Side-chain swaps in a nanobody against an Lnb N-terminal periplasmic domain-containing protein

The target was an Lnb N-terminal periplasmic domain-containing protein from Pseudomonadota, possibly a single domain of it: MALWRWPAAEPSNARDWLTEYARLPTVEWGEQGKVTLRNVRNFTYRTRDDYSPDWYDAEYDLNQAATVDVIASYWSGKSIAHLFLSFGFQDGRHLAISIETRRSRGQYFSTWRGFFNYYMLTYVVADERDLIGVRTDVRREQVYLYPVQIAAPTVRQLLLEYLRRIDQLSQRPEFYHTLSNNCTSNILRHAAAVSPAIRYHWRVLVSGYADRYVYDLGLLDNELPFEQLKQRSLIVRPPEAVIDADFSRQIRRVTA

The starting nanobody, numbered sequentially rather than by an antibody scheme: QVQLVETGGGLVQAGGSLRLSCATSGFTSEIVAAGWYRQAPGKERELVASIILDVIIEYADSVKGRFTISRDNAKNTISLEMNSLKPDDTAVYYCNIPELENLNKGNWGQGTQVTVSS

In silico complex, binder last:
């Protein structure tokens, strides 16, 4: 039987990728908790479709990983958020990691096509100026930043889980799947590795706002009612703000 | 053992309406997603509408506003209501349901002919 057109039957890292996905992050493991990340994305966007591609390499000390923030991004008219994590280091750097579909030229996102091996799974490893800044300052999405209330050793363990997964995918690509291998399922599986009470079932995808789900697990500032926490967690950018080297500090500024 | 049976096709004049139905049986897991495709002679099969988790609904641009996909889980039925039909809608219509345990595999029915006369 002739099948209608699908992406290739096997996962592949060798396709005609969109520029935003042209390079996979890679991990070089060093001594005593040092790692070098290659291809950290740091695009400079002027509009959604007009940007200057750039990547950099950087060395991190995993023993200095101290914080993790949940980033929830909503665009106009949507009730379902894209979730990703940002890891903070004692030296003030942050590393944002977003789990997404890797799309090639001619592919548009479709939730239906995610059932049929149409997309590869990718971890976009990027500067906050890229992953967060594009959403706040260019796409004008509603973006929330929630500090996660866990101890630094757990943060380091979670980051290690992420990096091992990135390393695996650079060698053995996987298909994205709308229910079983997507942003939410991978975030929760990583979280489950460090907190066994956390479980993923695909029904989570329809249970409401994903940031509310994380709050209900007790992982955020749960001394506040969720609606108060969410209001305080909105990233506020003045219209004249620019994305510069101080961006990560500016988005974490406490307001009165 | 999995069976999909499309019904409701037929001959209709332009501007008319039809309701297609896809009856399902033999599935061992919950049906969470369904799609309707169509294939005109000499053309590739194209996605017309999809419904995922009862809340994520997508339509091809050529049918937006005219077609409505729905699912009745209690009756294991997926429906496509087609209004304002045009001759270009003439095709064999197929339903498709992905299996959760074999993520690369879809299930197809036998198809039902829709013919729209001018």

All structures and binding effects here were predicted from computer models, and none was measured.

1. With A34M+N104G, predicted binding suffered badly against the starting design, which remained the reference. The binder's Ala34 in CDR1 had only grazed target Trp112, while Asn104 in CDR3 had hydrogen-bonded to target Asn117. Glycine has no side chain to offer such a bond, and methionine needs much more room than alanine. Either could have mattered, but the variant could not be placed reliably on the target.

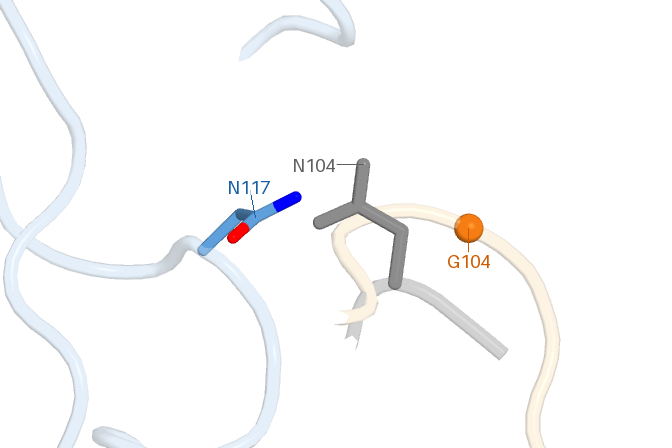
N104G near target Asn117, with the variant overlaid on the earlier pose; in close-ups the old side chain is gray, the new one orange and the target's residues blue. Only one of the repeated predictions is pictured each time, with dashes for its possible hydrogen bonds; the text goes by what most predictions agree on, which may be fewer bonds.

2. V32L+G35F versus the reference gave a large advantage in predicted binding to the reference. Both swaps were in CDR1, where Val32 had rested against target Trp202 and Gly35 had lain just within reach of target Trp112. No dependable binding geometry emerged. A phenyl ring in place of glycine may have crowded that Trp112, though the two swaps were not separated.

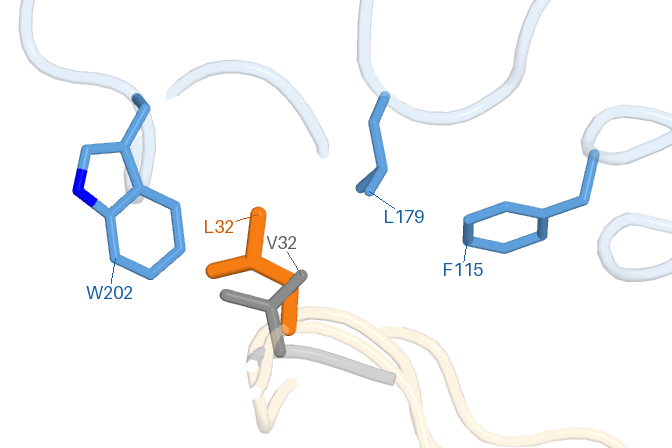
V32L beside target Phe115, Leu179 and Trp202.

3. P98V+G106L made the nanobody bind better in the prediction, and this design became the reference. In CDR3, Val98 kept the proline's contacts with target Trp112, Phe115 and Phe116. Gly106 had made no consistent contact, whereas Leu106 reached target Trp6, Trp112 and Phe116. Elsewhere, binder Val32, Glu58 and Leu100 gained packing against target Phe115, Thr111 and Trp202 respectively, while hydrogen bonds to target Ser110 and Asn117 disappeared. Covering more of the aromatic surface with nonpolar side chains plausibly outweighed those losses, but neither swap could be credited alone.

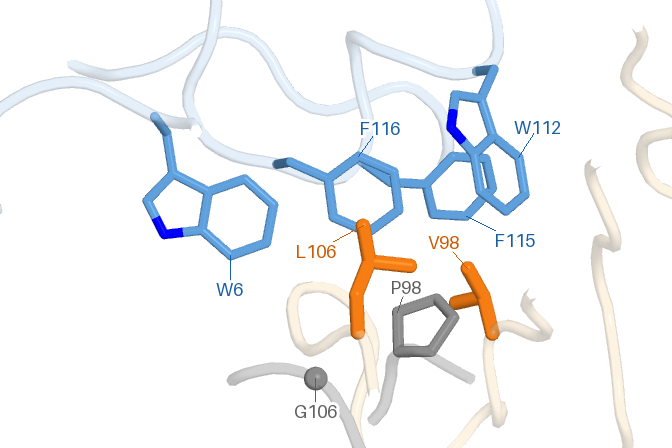
P98V+G106L with target Trp6, Trp112, Phe115 and Phe116.

4. For the L106R design, modelled binding deteriorated sharply. The binder's Arg106 still lay against target Trp6 and Phe116 but gave up the leucine's contact with Trp112, and binder Leu103 came away from target Phe115. As a single swap, this showed that position 106 mattered in its own right. Arginine can stack on aromatic rings, but its charged tip is costly to bury, so this patch seemed better served by a compact hydrocarbon side chain.

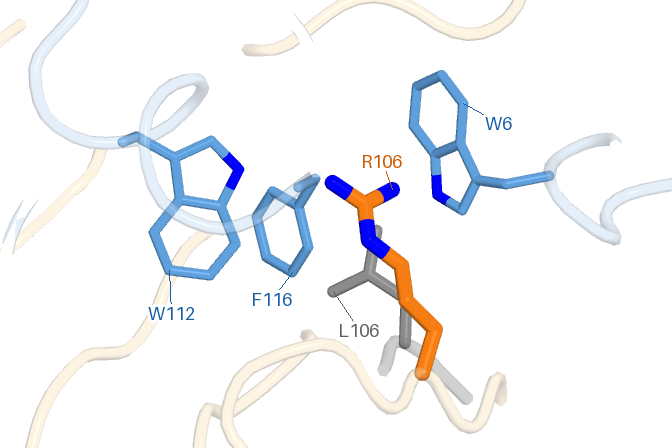
L106R with target Trp6, Trp112 and Phe116.

5. G35P+L106F was predicted to bind far more weakly than the reference. It replaced the CDR1 glycine next to target Trp112 and the CDR3 leucine that had touched target Trp6, Trp112 and Phe116, and the resulting complex was too uncertain to interpret. Proline restricts the backbone and removes an amide hydrogen, so it may have disturbed the binder's strand. That left open whether phenylalanine alone would have fitted at 106.

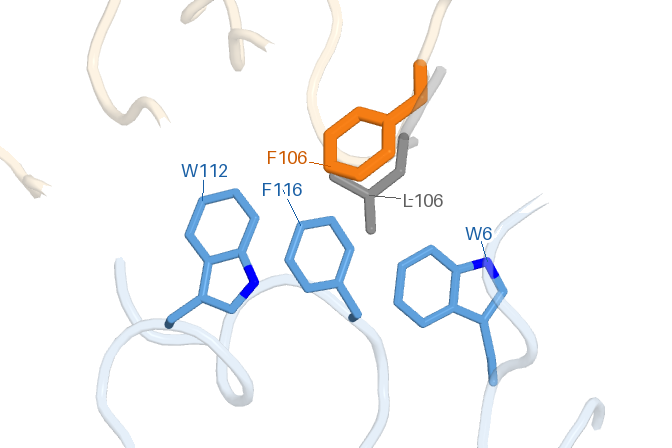
L106F among target Trp6, Trp112 and Phe116.

6. Benchmarked against the reference, I56Y ranked about equally for predicted binding and was not carried forward. Ile56 in CDR2 had contacted target Ile80 and Thr111. The tyrosine kept the first contact, lost the second and hydrogen-bonded to the backbone of target Leu205. The gain and loss apparently cancelled, suggesting that this position had room for a larger side chain without rewarding it.

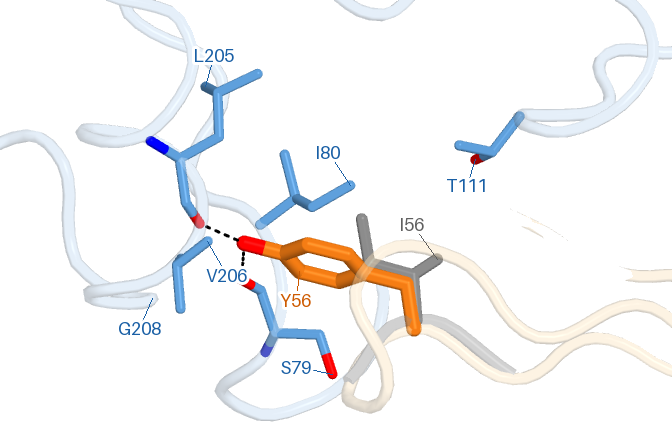
I56Y with target Ser79, Ile80, Thr111, Leu205, Val206 and Gly208.

7. As for S50Y+L106T, computed binding suffered heavily. Ser50 in CDR2 had sat directly against target Trp112, which binder Leu106 also touched, and the variant had no trustworthy placement. Tyrosine may have been too big for the space beside that ring, while threonine is shorter and more polar than leucine and would probably cover less of it. The blame could not be divided.

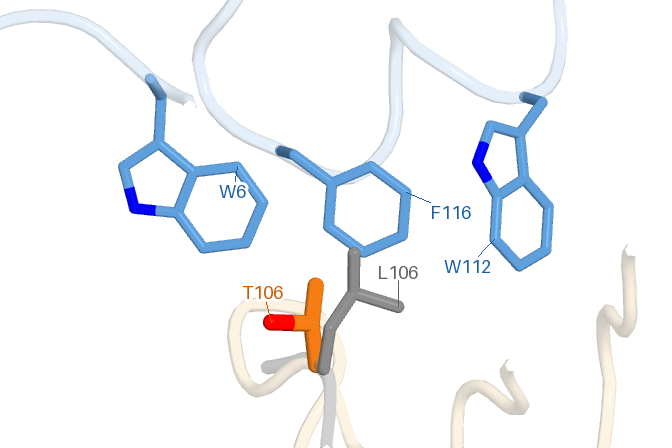
L106T overlaid on the earlier pose, with target Trp6, Trp112 and Phe116.

8. Between A34D+N104L and the reference, the predicted advantage went to the reference by a wide margin. Binder Asp34 only brushed target Trp112, as alanine had. Binder Leu104 stayed loosely near target Phe115, Phe116 and Asn117, exchanging a faint contact with Trp6 for one with His177, and binder Val55 gained packing on target Val206. These contacts did not explain the loss. An unfavorable charge within the nanobody's fold at position 34 was one possibility.

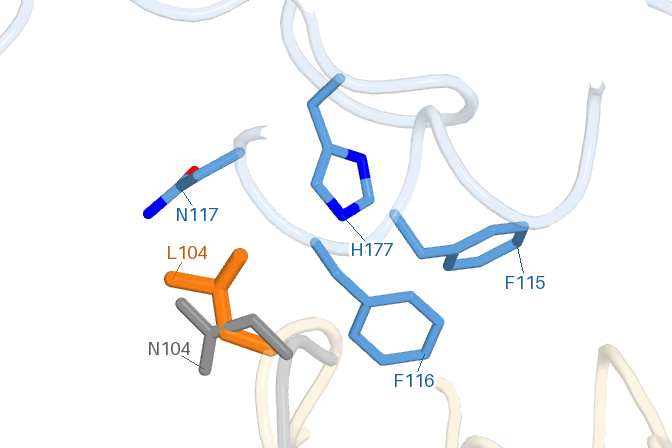
N104L with target Phe115, Phe116, Asn117 and His177.

9. V98I+L106R made the nanobody a much worse binder in the model. Binder Ile98 met target Trp112, Phe115 and Phe116 just as valine had, but Arg106 retained only target Phe116, losing Trp6 and Trp112. Since L106R alone had caused a large predicted drop in design 4, the arginine was the likelier cause.

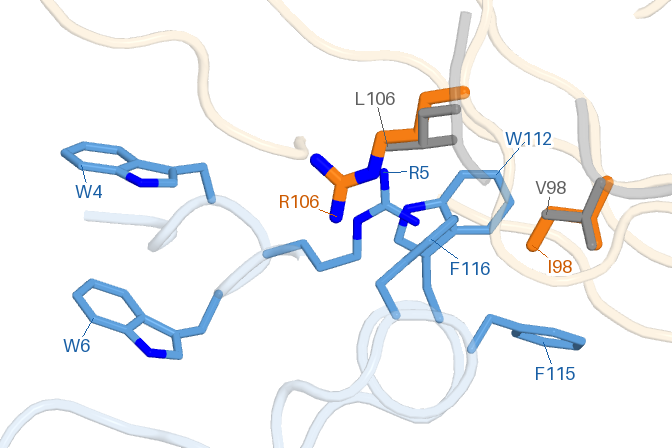
V98I+L106R with target Trp4, Arg5, Trp6, Trp112, Phe115 and Phe116.

10. For A34K+L106E, binding was expected to deteriorate greatly. Binder Lys34 remained at the margin of target Trp112. Binder Glu106 held on to target Phe116 but not Trp6 or Trp112, and binder Leu103 again lost target Phe115. Both signs of charge at 106 had now reduced contact with the aromatic patch, consistent with a need for a nonpolar residue, although the lysine may have contributed to this result.

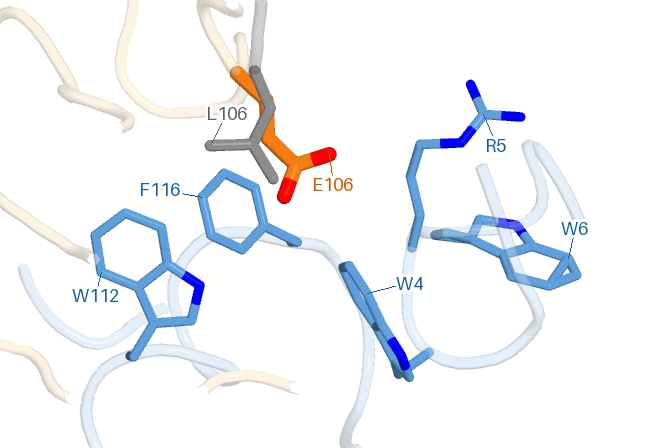
L106E with target Trp4, Arg5, Trp6, Trp112 and Phe116.

11. G35D+N104D came out far weaker than the reference in predicted binding. Binder Gly35 had skimmed target Trp112, and binder Asn104 had made only glancing contacts with target Trp6, Phe115, Phe116 and Asn117. The model found no convincing arrangement for the variant. Placing carboxylates near such a nonpolar surface may have cost them their hydration with little in return.

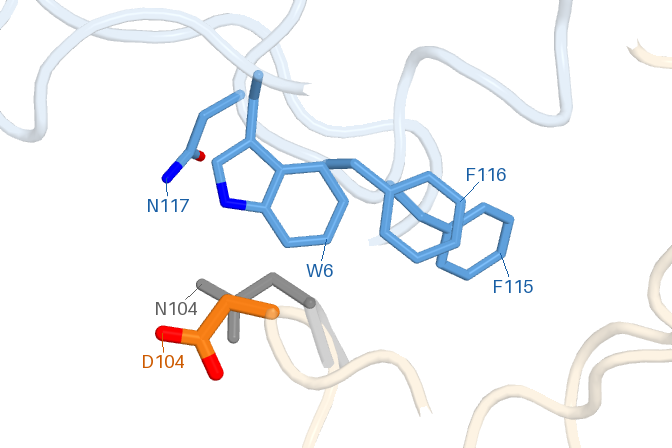
N104D overlaid on the earlier pose, with target Trp6, Phe115, Phe116 and Asn117.

12. Compared with the reference, E58H+N104L ranked far lower for computed binding. Glu58 in CDR2 had packed against target Thr111 and hydrogen-bonded to both its backbone and its side chain, whereas binder Asn104 had been peripheral. No reliable complex was obtained. Design 8 had kept a defined pose with Leu104, which cast some suspicion on the histidine without isolating it.

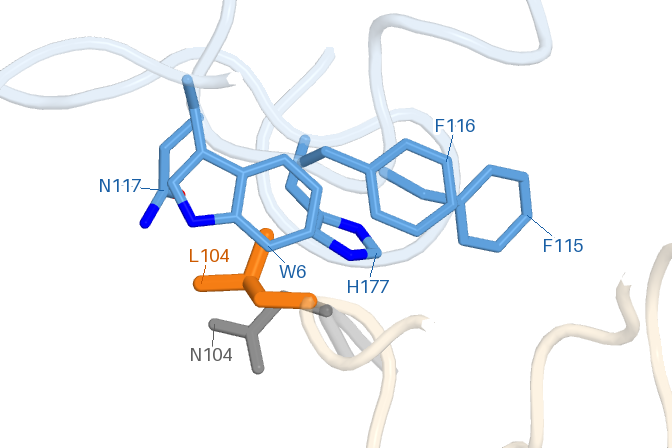
N104L overlaid on the earlier pose, with target Trp6, Phe115, Phe116, Asn117 and His177.

13. With L103N, predicted binding improved, and the swap joined P98V+G106L in the new reference. Leu103 in CDR3 had leaned on target Phe115 and His177. Asparagine let go of that Phe115 but stayed against His177, adding hydrogen bonds to it through both backbone and side chain. Histidine can donate or accept hydrogen bonds, so a polar partner probably suited this spot beside the aromatic patch better than leucine did.

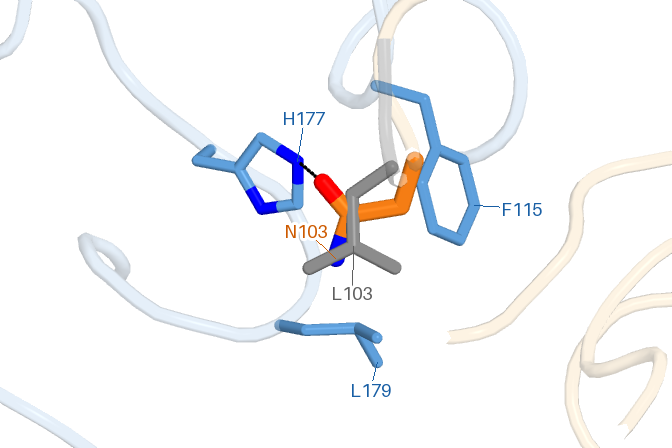
L103N with target Phe115, His177 and Leu179.

14. G35N versus the new reference left the reference far ahead in predicted binding. The binder's Gly35 had scarcely touched target Trp112, yet replacing it was enough to leave the complex without a credible geometry. The designs carrying phenylalanine, proline or aspartate here had ended the same way. The simplest inference was that glycine left necessary space, either for the target's tryptophan or for the binder's own packing around it.

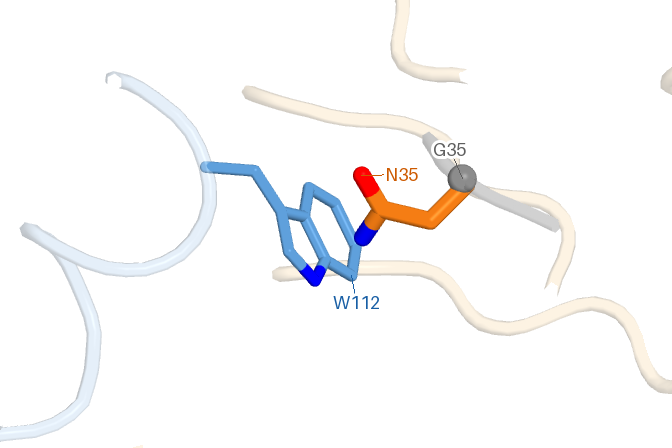
G35N overlaid on the earlier pose, beside target Trp112.

15. V98I+N103S made little difference to modelled binding, so the reference stood. Binder Ile98 preserved the contacts with target Trp112, Phe115 and Phe116. Binder Ser103 still hydrogen-bonded to target His177 and touched Phe115, but lacked asparagine's backbone bond and packing on the histidine. Binder Glu30 and Val32 gained contact with target Trp202 and Leu179 respectively, while binder Leu47 and Leu106 lost target Arg113 and Trp112. These conservative swaps appeared tolerable, at least together.

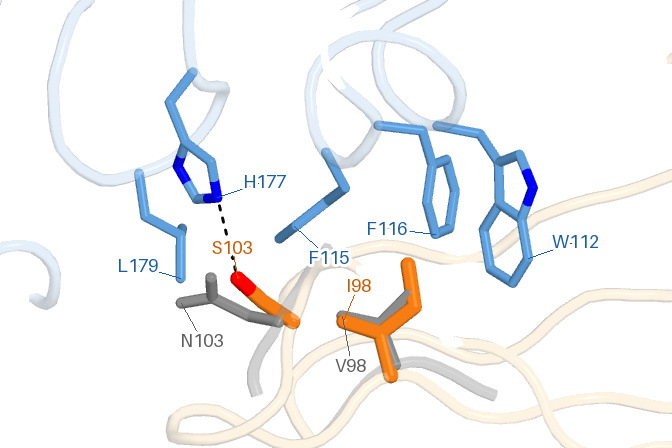
V98I+N103S with target Trp112, Phe115, Phe116, His177 and Leu179.

16. For E58Y, predicted binding deteriorated severely. The swap removed the binder glutamate that had hydrogen-bonded to the backbone and hydroxyl of target Thr111, and the variant could not be positioned with confidence. Together with the histidine in design 12, this suggested that a bulky ring could not reproduce the carboxylate's fit against that threonine.

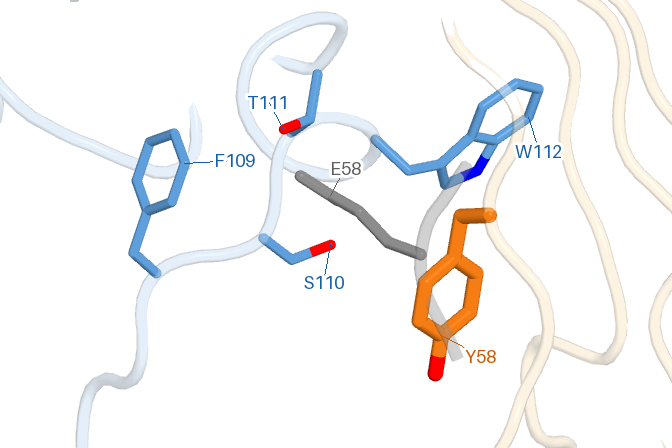
E58Y with target Phe109, Ser110, Thr111 and Trp112.

The best design overall was design 13, carrying P98V+L103N+G106L. It was predicted to bind better than the start, and its interface was modelled with moderate confidence.

Its sequence: QVQLVETGGGLVQAGGSLRLSCATSGFTSEIVAAGWYRQAPGKERELVASIILDVIIEYADSVKGRFTISRDNAKNTISLEMNSLKPDDTAVYYCNIVELENNNKLNWGQGTQVTVSS

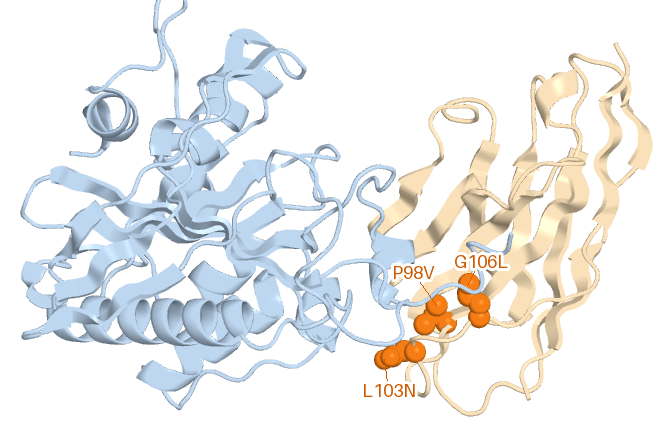
The whole final complex, with the target pale blue, the binder pale orange and the side chains changed by P98V+L103N+G106L as orange spheres.

Taken together, the predictions favored a binder that covered target Trp112, Phe115 and Phe116 with medium-sized aliphatic side chains: leucine at binder position 106 and valine, or possibly isoleucine, at 98. Binder Ala33, Tyr37, Leu47, Ser50, Ile52 and Asn96 completed the surroundings of that Trp112. Further out, binder Leu53 and Leu100 met the nonpolar surface around target Trp202, binder Glu30 formed a salt bridge with target Arg203, and framework residues including Trp108 lay against target Trp4, though these outer positions were never varied.

Polar side chains were favored where the target offered a specific partner: glutamate at binder position 58 for target Thr111, and asparagine, or perhaps serine, at 103 for target His177. Binder position 56 accepted either isoleucine or tyrosine.

The predictions argued against replacing binder Gly35, putting a charge at 106 or putting a ring at 58. They also gave reason for caution at binder Ala34, Ser50 and Asn104, since every design that altered them fared much worse, although always alongside another swap.